The target was phosphoribosyl-AMP cyclohydrolase from Candidatus Altarchaeales.

Target sequence: MDNFDLYTVISQDYKTNEILMVAYANDEAVIKTFETGKVHYFSTSRKQLWLKGETSGHFQYVKEMDIDCDGDTILYKIEQKGAACHTGNRSCFFRRIEK

Starting nanobody (VHH), numbered sequentially along its chain: QVQLVESGGGSVQAGGSLRLSCAASGNVNSIALLGWFRQAPGKEREGVAALRKSNGNTYYADSVKGRFTVSLDNAKNTVYLQMNSLKPEDTALYYCAARILDSRRSPLSESGYYYWGQGTQVTVSA

The predicted pose of the binder on its target:
Amino acid sequence: MDNFDLYTVISQDYKTNEILMVAYANDEAVIKTFETGKVHYFSTSRKQLWLKGETSGHFQYVKEMDIDCDGDTILYKIEQKGAACHTGNRSCFFRRIEK
Amino acid sequence: QVQLVESGGGSVQAGGSLRLSCAASGNVNSIALLGWFRQAPGKEREGVAALRKSNGNTYYADSVKGRFTVSLDNAKNTVYLQMNSLKPEDTALYYCAARILDSRRSPLSESGYYYWGQGTQVTVSA
């Protein structure tokens, strides 16, 4: 899959500014997010639209949607229900690389 | 959540002019780009002209540069395509489209344009 065909998406807790996860979206996923207020991603492994939280109930509700200066990376500021990470951690960024 | 309605299509002899209009309604403040696309029978739909709302920059396909002009009336939320010096090759179904995302995708690429009108026919006879 061509890198530009998918946006990189960063999802951030709108209250705490914690970075919760990084994923990908095609145009459909972005539009569904915009129209419903619930974050949709594009699953590269399943090659299909992914409504975040559809199975777990851990939905992400969009408060702001920003696009970067190059127009290929999107920041969602969200209200995260429960854990963002499939591991059960609120954020997927819970392991430290030691300096 | 954005609705687009085209008008102004019709038949004209080569060398003539037409002005297409596209009225936008709904969540018009979310629109980042407005584009005009066309599809002739048996051909792929192609970008013709686009306008970026944030700065007014305009973009044109090489085949229409110097003949077509896109413009926006912000007060009426209406984008226009002024088509001059029309040629039989310009015959097509013309669509207005809107993109909410100011992405790096080309303004003339239909990728990223989510909201579409139903189209208005332009026919140019020799």

All structures and binding outcomes described here are computational predictions, and none has been measured.

## Candidate 1: R104S

The edit R104S, in the binder's CDR3 loop, was computed to be strongly unfavorable relative to the starting design. R104 had rested against target F4, G71 and D72, forming a salt bridge with D72 and a backbone-to-backbone hydrogen bond with G71. With serine, the binder could not be placed confidently. Serine retains the same backbone groups, so the loss probably lay in arginine's reach and charge. The starting design remained the current lead.

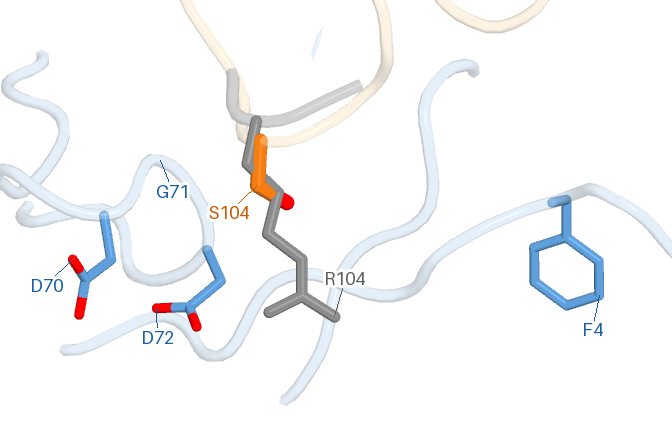
R104S beside target F4, D70, G71 and D72, with the old side chain in gray, the new one in orange and target residues in blue. Each close-up shows one of several predicted models, with close polar atoms joined by dashes; the text counts only contacts that most of the models share.

## Candidate 2: I100S

A strongly unfavorable change was computed for I100S in CDR3, and the edit was dropped. The isoleucine had packed against I31 and F34, nonpolar residues on a target helix, whereas the serine variant had no reliable binding mode. A small polar side chain is presumably a poor cover for this hydrophobic patch.

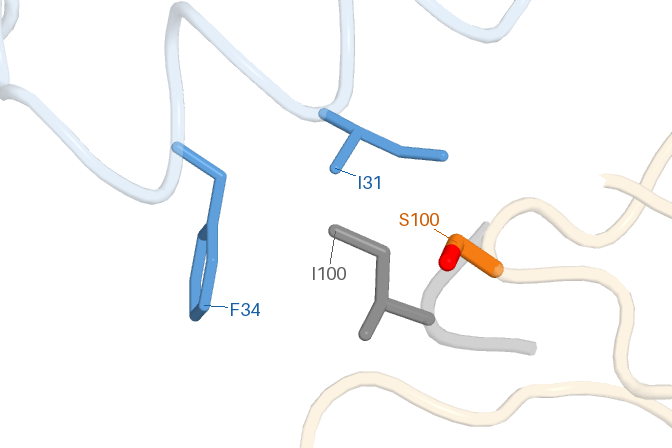
I100S with target I31 and F34.

## Candidate 3: S103L

S103L, in CDR3, was computed to be highly unfavorable and was set aside. The serine had lain against Y7, on a target strand, and formed a hydrogen bond with it. Leucine gave no trustworthy model of the complex. Its side chain cannot make that bond and needs more room, and either difference could have been responsible.

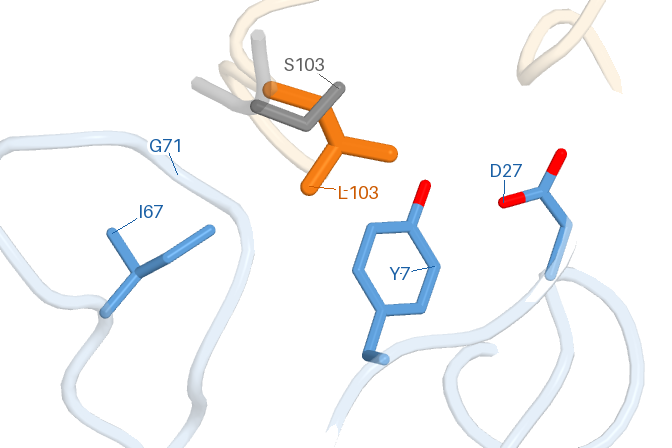
S103L among target Y7, D27, I67 and G71.

## Candidate 4: Y114I

Against the current lead, the CDR3 edit Y114I was computed to be strongly unfavorable. The tyrosine had leaned on I31 and E35 of the target helix, and no dependable arrangement emerged without it. Isoleucine is hydrophobic but lacks the flat ring and polar tip, which may suit a surface that is part nonpolar and part acidic. Tyrosine was retained.

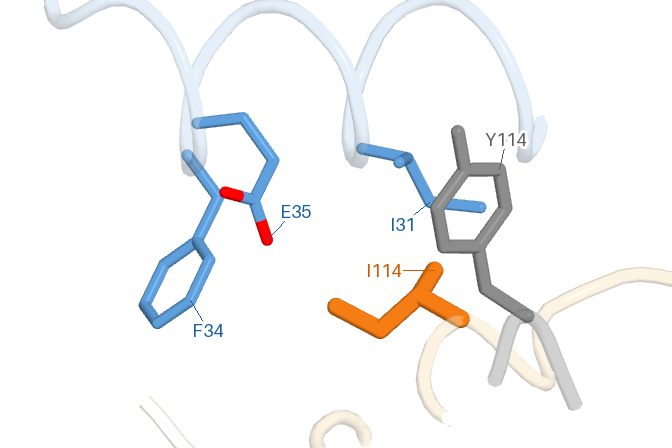
Y114I next to target I31, F34 and E35.

## Candidate 5: R104Y

The computed effect of R104Y was severely unfavorable, so arginine stayed. Its contacts with target F4, G71 and D72 gave way to a complex too uncertain to interpret. Tyrosine offers bulk that serine did not, but neither can form a salt bridge with D72, suggesting that filling the space beside this acidic loop is not enough.

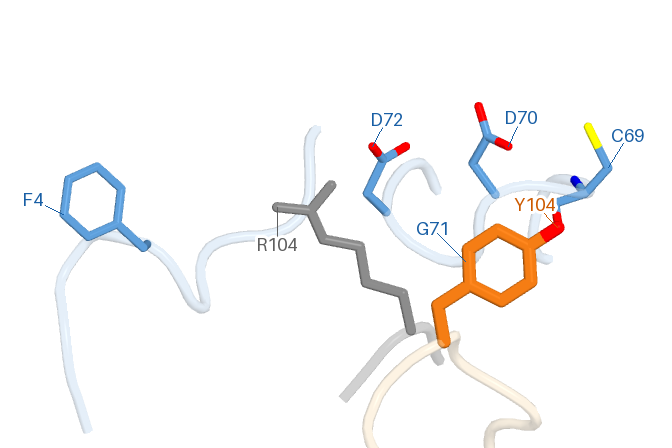
R104Y with target F4, C69, D70, G71 and D72.

## Candidate 6: S111K

S111K, in CDR3, was computed to be favorable, and this candidate became the current lead. Both the old serine and the new lysine only grazed D27 on the target helix, so the contacts did not explain the gain. Lysine's slender, flexible chain may have brought a positive charge near the aspartate in a way the loop could accommodate, although no salt bridge was seen.

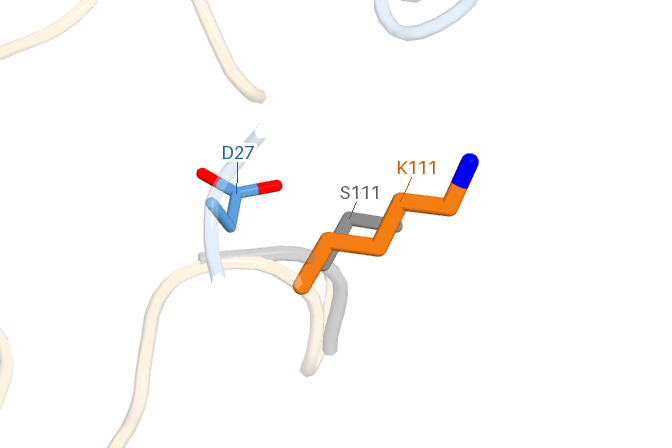
S111K beside target D27.

## Candidate 7: N29S

In CDR1, N29S was computed to be about neutral. Neither asparagine nor serine kept up a contact with the target, and exchanging one small polar residue for another outside the contact surface would be expected to matter little. The current lead kept N29.

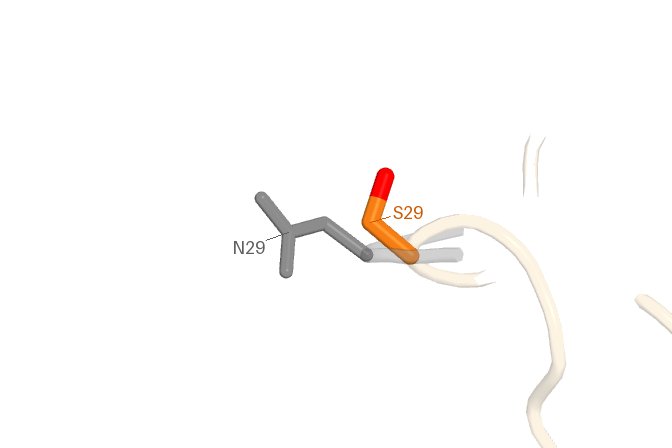
N29S, with no target residue near enough to be drawn.

## Candidate 8: R105Y

The CDR3 edit R105Y was computed to be strongly unfavorable and was not kept. In the current lead, R105 formed salt bridges with target D2 and D27, hydrogen-bonded to Y7 and the backbone of F4, and rested against F4 and D27. The tyrosine variant could not be positioned reliably. A neutral ring probably cannot stand in for a guanidinium group that offers charge and hydrogen bonds in several directions.

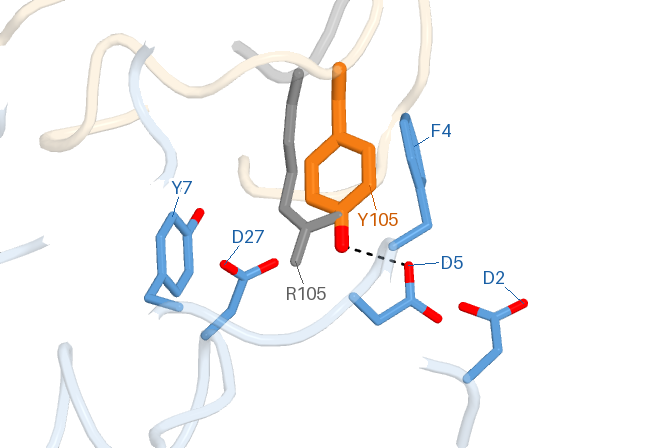
R105Y among target D2, F4, D5, Y7 and D27.

## Candidate 9: S109G

Essentially no change was computed for S109G in CDR3. The serine had only brushed target D2, and glycine made no lasting contact. Elsewhere, binder R105 gained packing against target Y7, without a net predicted benefit. The side chain at 109 appeared to contribute little, and the current lead stood.

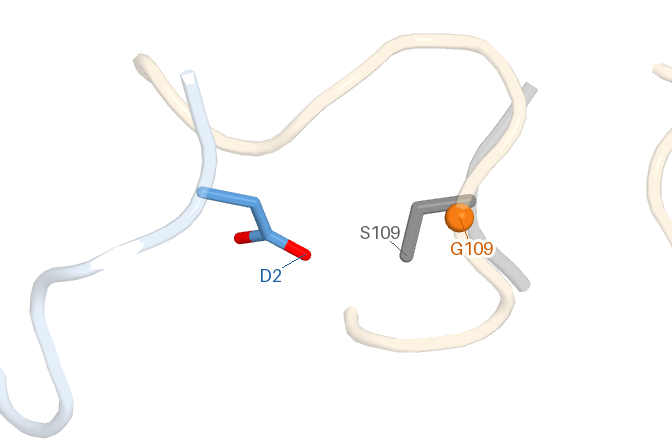
S109G near target D2.

## Candidate 10: A32P

A favorable effect was computed for A32P in CDR1, which joined S111K in the current lead. Neither residue touched the target consistently, but contacts shifted elsewhere. Binder Y114 gained packing against target F34, while binder I100 lost its contact with target I31 and binder R105 its hydrogen bond to target Y7. Proline restricts the backbone and may have adjusted how CDR1 supports CDR3, though this mixed exchange of contacts did not itself account for the gain.

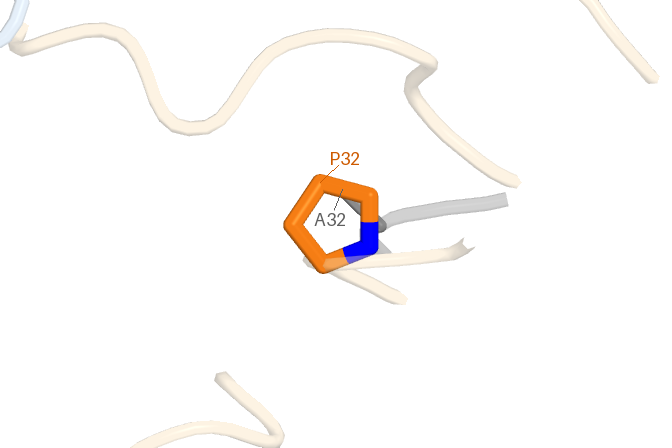
A32P, with no target residue close enough to show.

## Candidate 11: R105M

R105M was computed to be highly unfavorable, leaving the current lead unchanged. The arginine had packed against target F4 and D27, with a salt bridge to D27 and a hydrogen bond to the backbone of D5. Methionine yielded no credible placement. Because it keeps much of arginine's length and flexibility, this result, together with R105Y, pointed to the charged, hydrogen-bonding tip as the important feature.

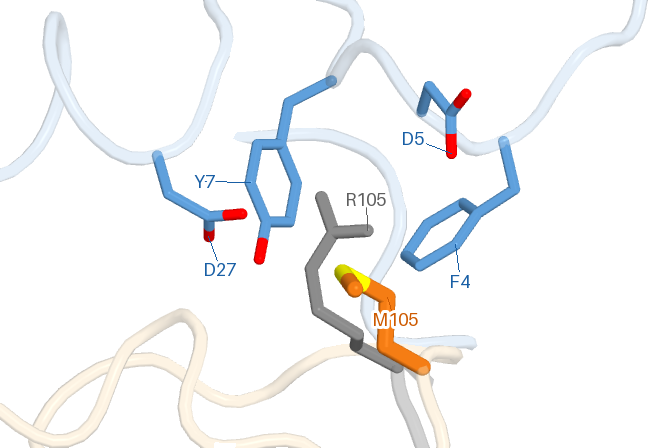
R105M laid onto the earlier design's pose, with target F4, D5, Y7 and D27.

## Candidate 12: S103G

For S103G, the computed outcome was strongly unfavorable, and serine was retained. Its hydrogen bond and packing with target Y7 were replaced by faint contacts with Y7, I67 and G71. Binder R105 also lost its hydrogen bond to the target D5 backbone and its packing against D27. Glycine adds no bulk, so crowding could not be the cause here. More likely, serine's hold on Y7 helped to seat this stretch of CDR3.

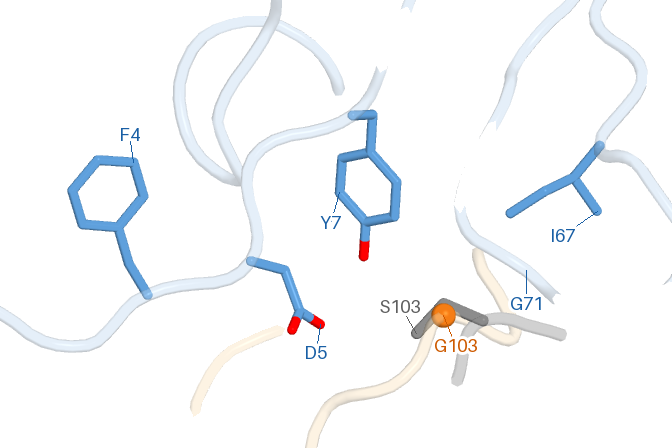
S103G with target F4, D5, Y7, I67 and G71.

## Candidate 13: G112H

G112H, in CDR3, was computed to be severely unfavorable and was discarded. The glycine backbone had hydrogen-bonded to target D27 in the starting design, but only skimmed it in the current lead. With histidine, the binder's position became uncertain. So light a contact did not explain the large loss, although the ring may have lacked room or the loop may have needed glycine's backbone freedom.

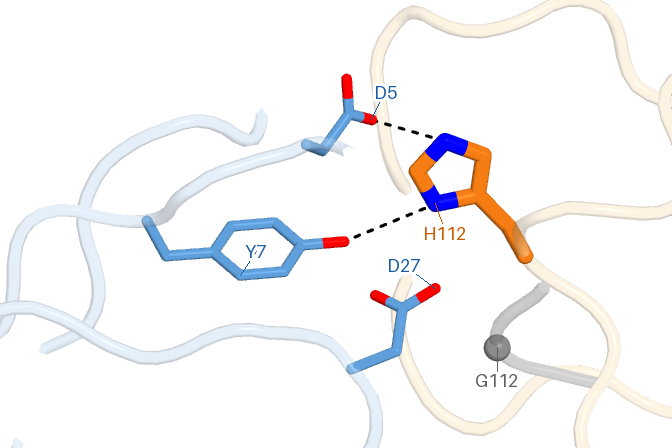
G112H near target D5, Y7 and D27.

## Candidate 14: S103Y

Relative to the current lead, S103Y was computed to be strongly unfavorable and was not adopted. The serine's close, hydrogen-bonded fit against target Y7 had no reliably modelled counterpart in the variant. Tyrosine has a hydroxyl too, but carries it at the far end of a large ring. Taken with leucine and glycine, it suggested that this site needs a hydroxyl close to the backbone.

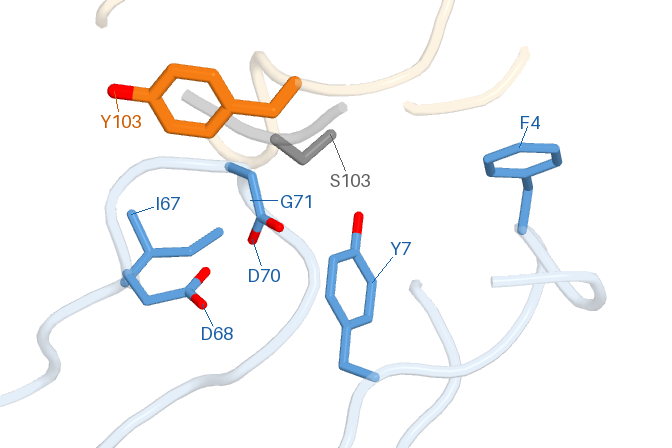
S103Y among target F4, Y7, I67, D68, D70 and G71.

## Candidate 15: Y114H

A large unfavorable shift was computed for Y114H, so tyrosine stayed. In the current lead it spanned target I31, F34 and E35 and hydrogen-bonded to E35, whereas histidine kept only the contact with I31. The smaller ring apparently could not reach across the helix face. Neither aromatic character here nor hydrophobicity in Y114I had been a sufficient substitute.

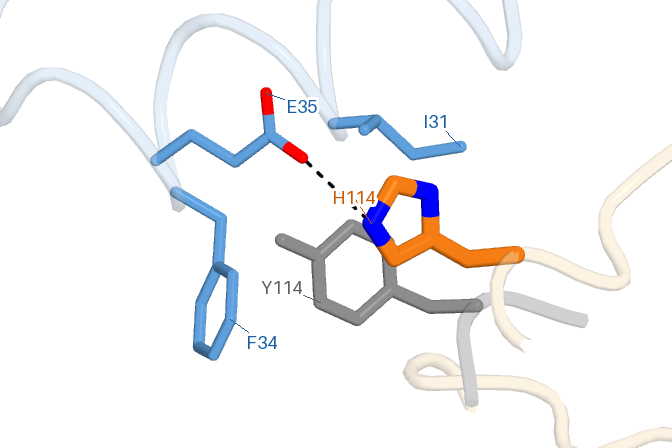
Y114H beside target I31, F34 and E35.

## Candidate 16: K111R

K111R was computed to be strongly unfavorable, and lysine was kept. By this stage K111 packed against target D27, while the arginine variant gave no convincing complex. Both residues are positive, so charge alone could not explain the preference. The broad, flat guanidinium group may fit less well than lysine's compact amine, but there were no dependable contacts to confirm this.

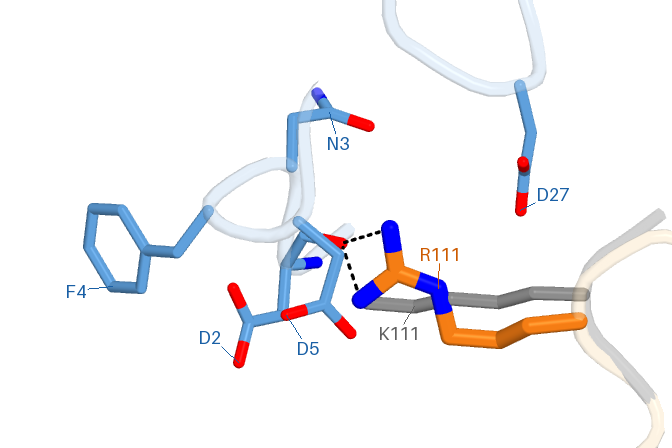
K111R with target D2, N3, F4, D5 and D27.

## Candidate 17: L33I

The CDR1 edit L33I was computed to be favorable and entered the current lead alongside A32P/S111K. Neither leucine nor isoleucine made a persistent contact with the target, leaving the gain without a direct explanation. Isoleucine branches closer to the backbone and might have improved the binder's own packing beneath its loops.

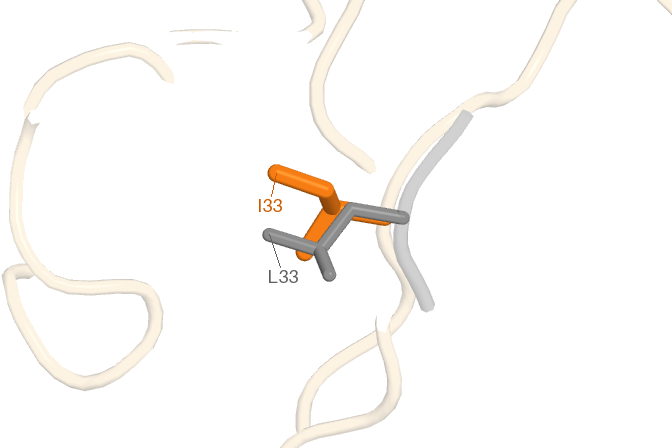
L33I, with no target residue within drawing distance.

## Candidate 18: L101V

L101V, in CDR3, was computed to be roughly neutral and was not carried forward. Leucine had nestled against target Y7, V30 and I67, whereas the shorter valine reached only I67. Keeping a nonpolar contact there may have been sufficient, and a smaller footprint did not translate into weaker predicted binding.

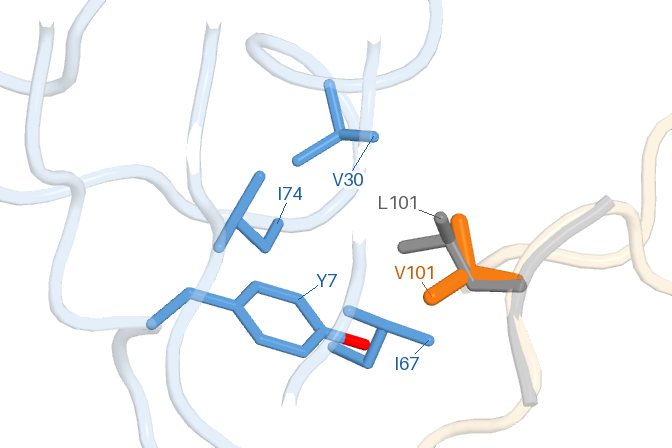
L101V among target Y7, V30, I67 and I74.

## Candidate 19: Y115S

The computed effect of Y115S in CDR3 was unfavorable, and the current lead kept tyrosine. Y115 had hydrogen-bonded to target E35 in the starting design but now made only glancing contact with F34, and serine made no steady contact. Binder I100 regained its packing against target I31, while binder Y114 lost its hydrogen bond to target E35. Y115 may therefore have served mainly to position its neighbor.

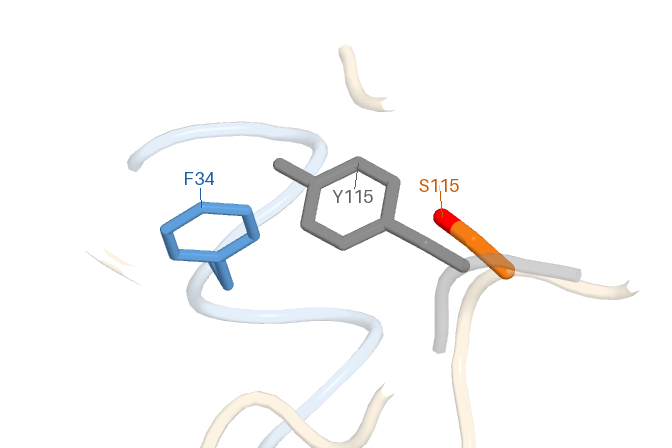
Y115S near target F34.

## The final design

The best design carried A32P/L33I/S111K. It was computed to be far more favorable than the starting design, with moderate confidence in its predicted interface.

Final sequence: QVQLVESGGGSVQAGGSLRLSCAASGNVNSIPILGWFRQAPGKEREGVAALRKSNGNTYYADSVKGRFTVSLDNAKNTVYLQMNSLKPEDTALYYCAARILDSRRSPLSEKGYYYWGQGTQVTVSA

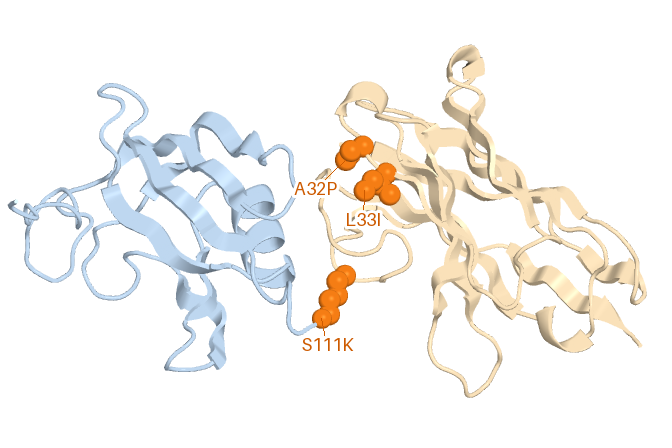
The whole final complex, with the target in pale blue, the binder in pale orange and the side chains of A32P/L33I/S111K as orange spheres.

## What the target wants from a binder

The predictions favored a CDR3 that meets the target's aspartates with particular basic side chains: arginine at 104 paired with target D72, arginine at 105 paired with target D27, and lysine at 111 lying against D27. They also favored serine at 103, with its short reach to target Y7.

On the target's nonpolar surface, the preferred partners were a hydrophobic residue such as isoleucine at 100 against F34, and leucine or valine at 101 against I67. Tyrosine at 114 covered target I31 and F34 while hydrogen-bonding to E35, perhaps supported by binder Y115. In CDR1, proline at 32 and isoleucine at 33 helped without steady target contact, while binder positions 29 and 109 tolerated the edits tried.

The predictions argued against removing either arginine's charge, placing serine at 100 or 115, enlarging or deleting the side chain at 103, and shortening the tyrosine at 114. They also disfavored histidine in place of G112 and arginine in place of K111, so neither a light contact nor a conserved charge made an edit safe.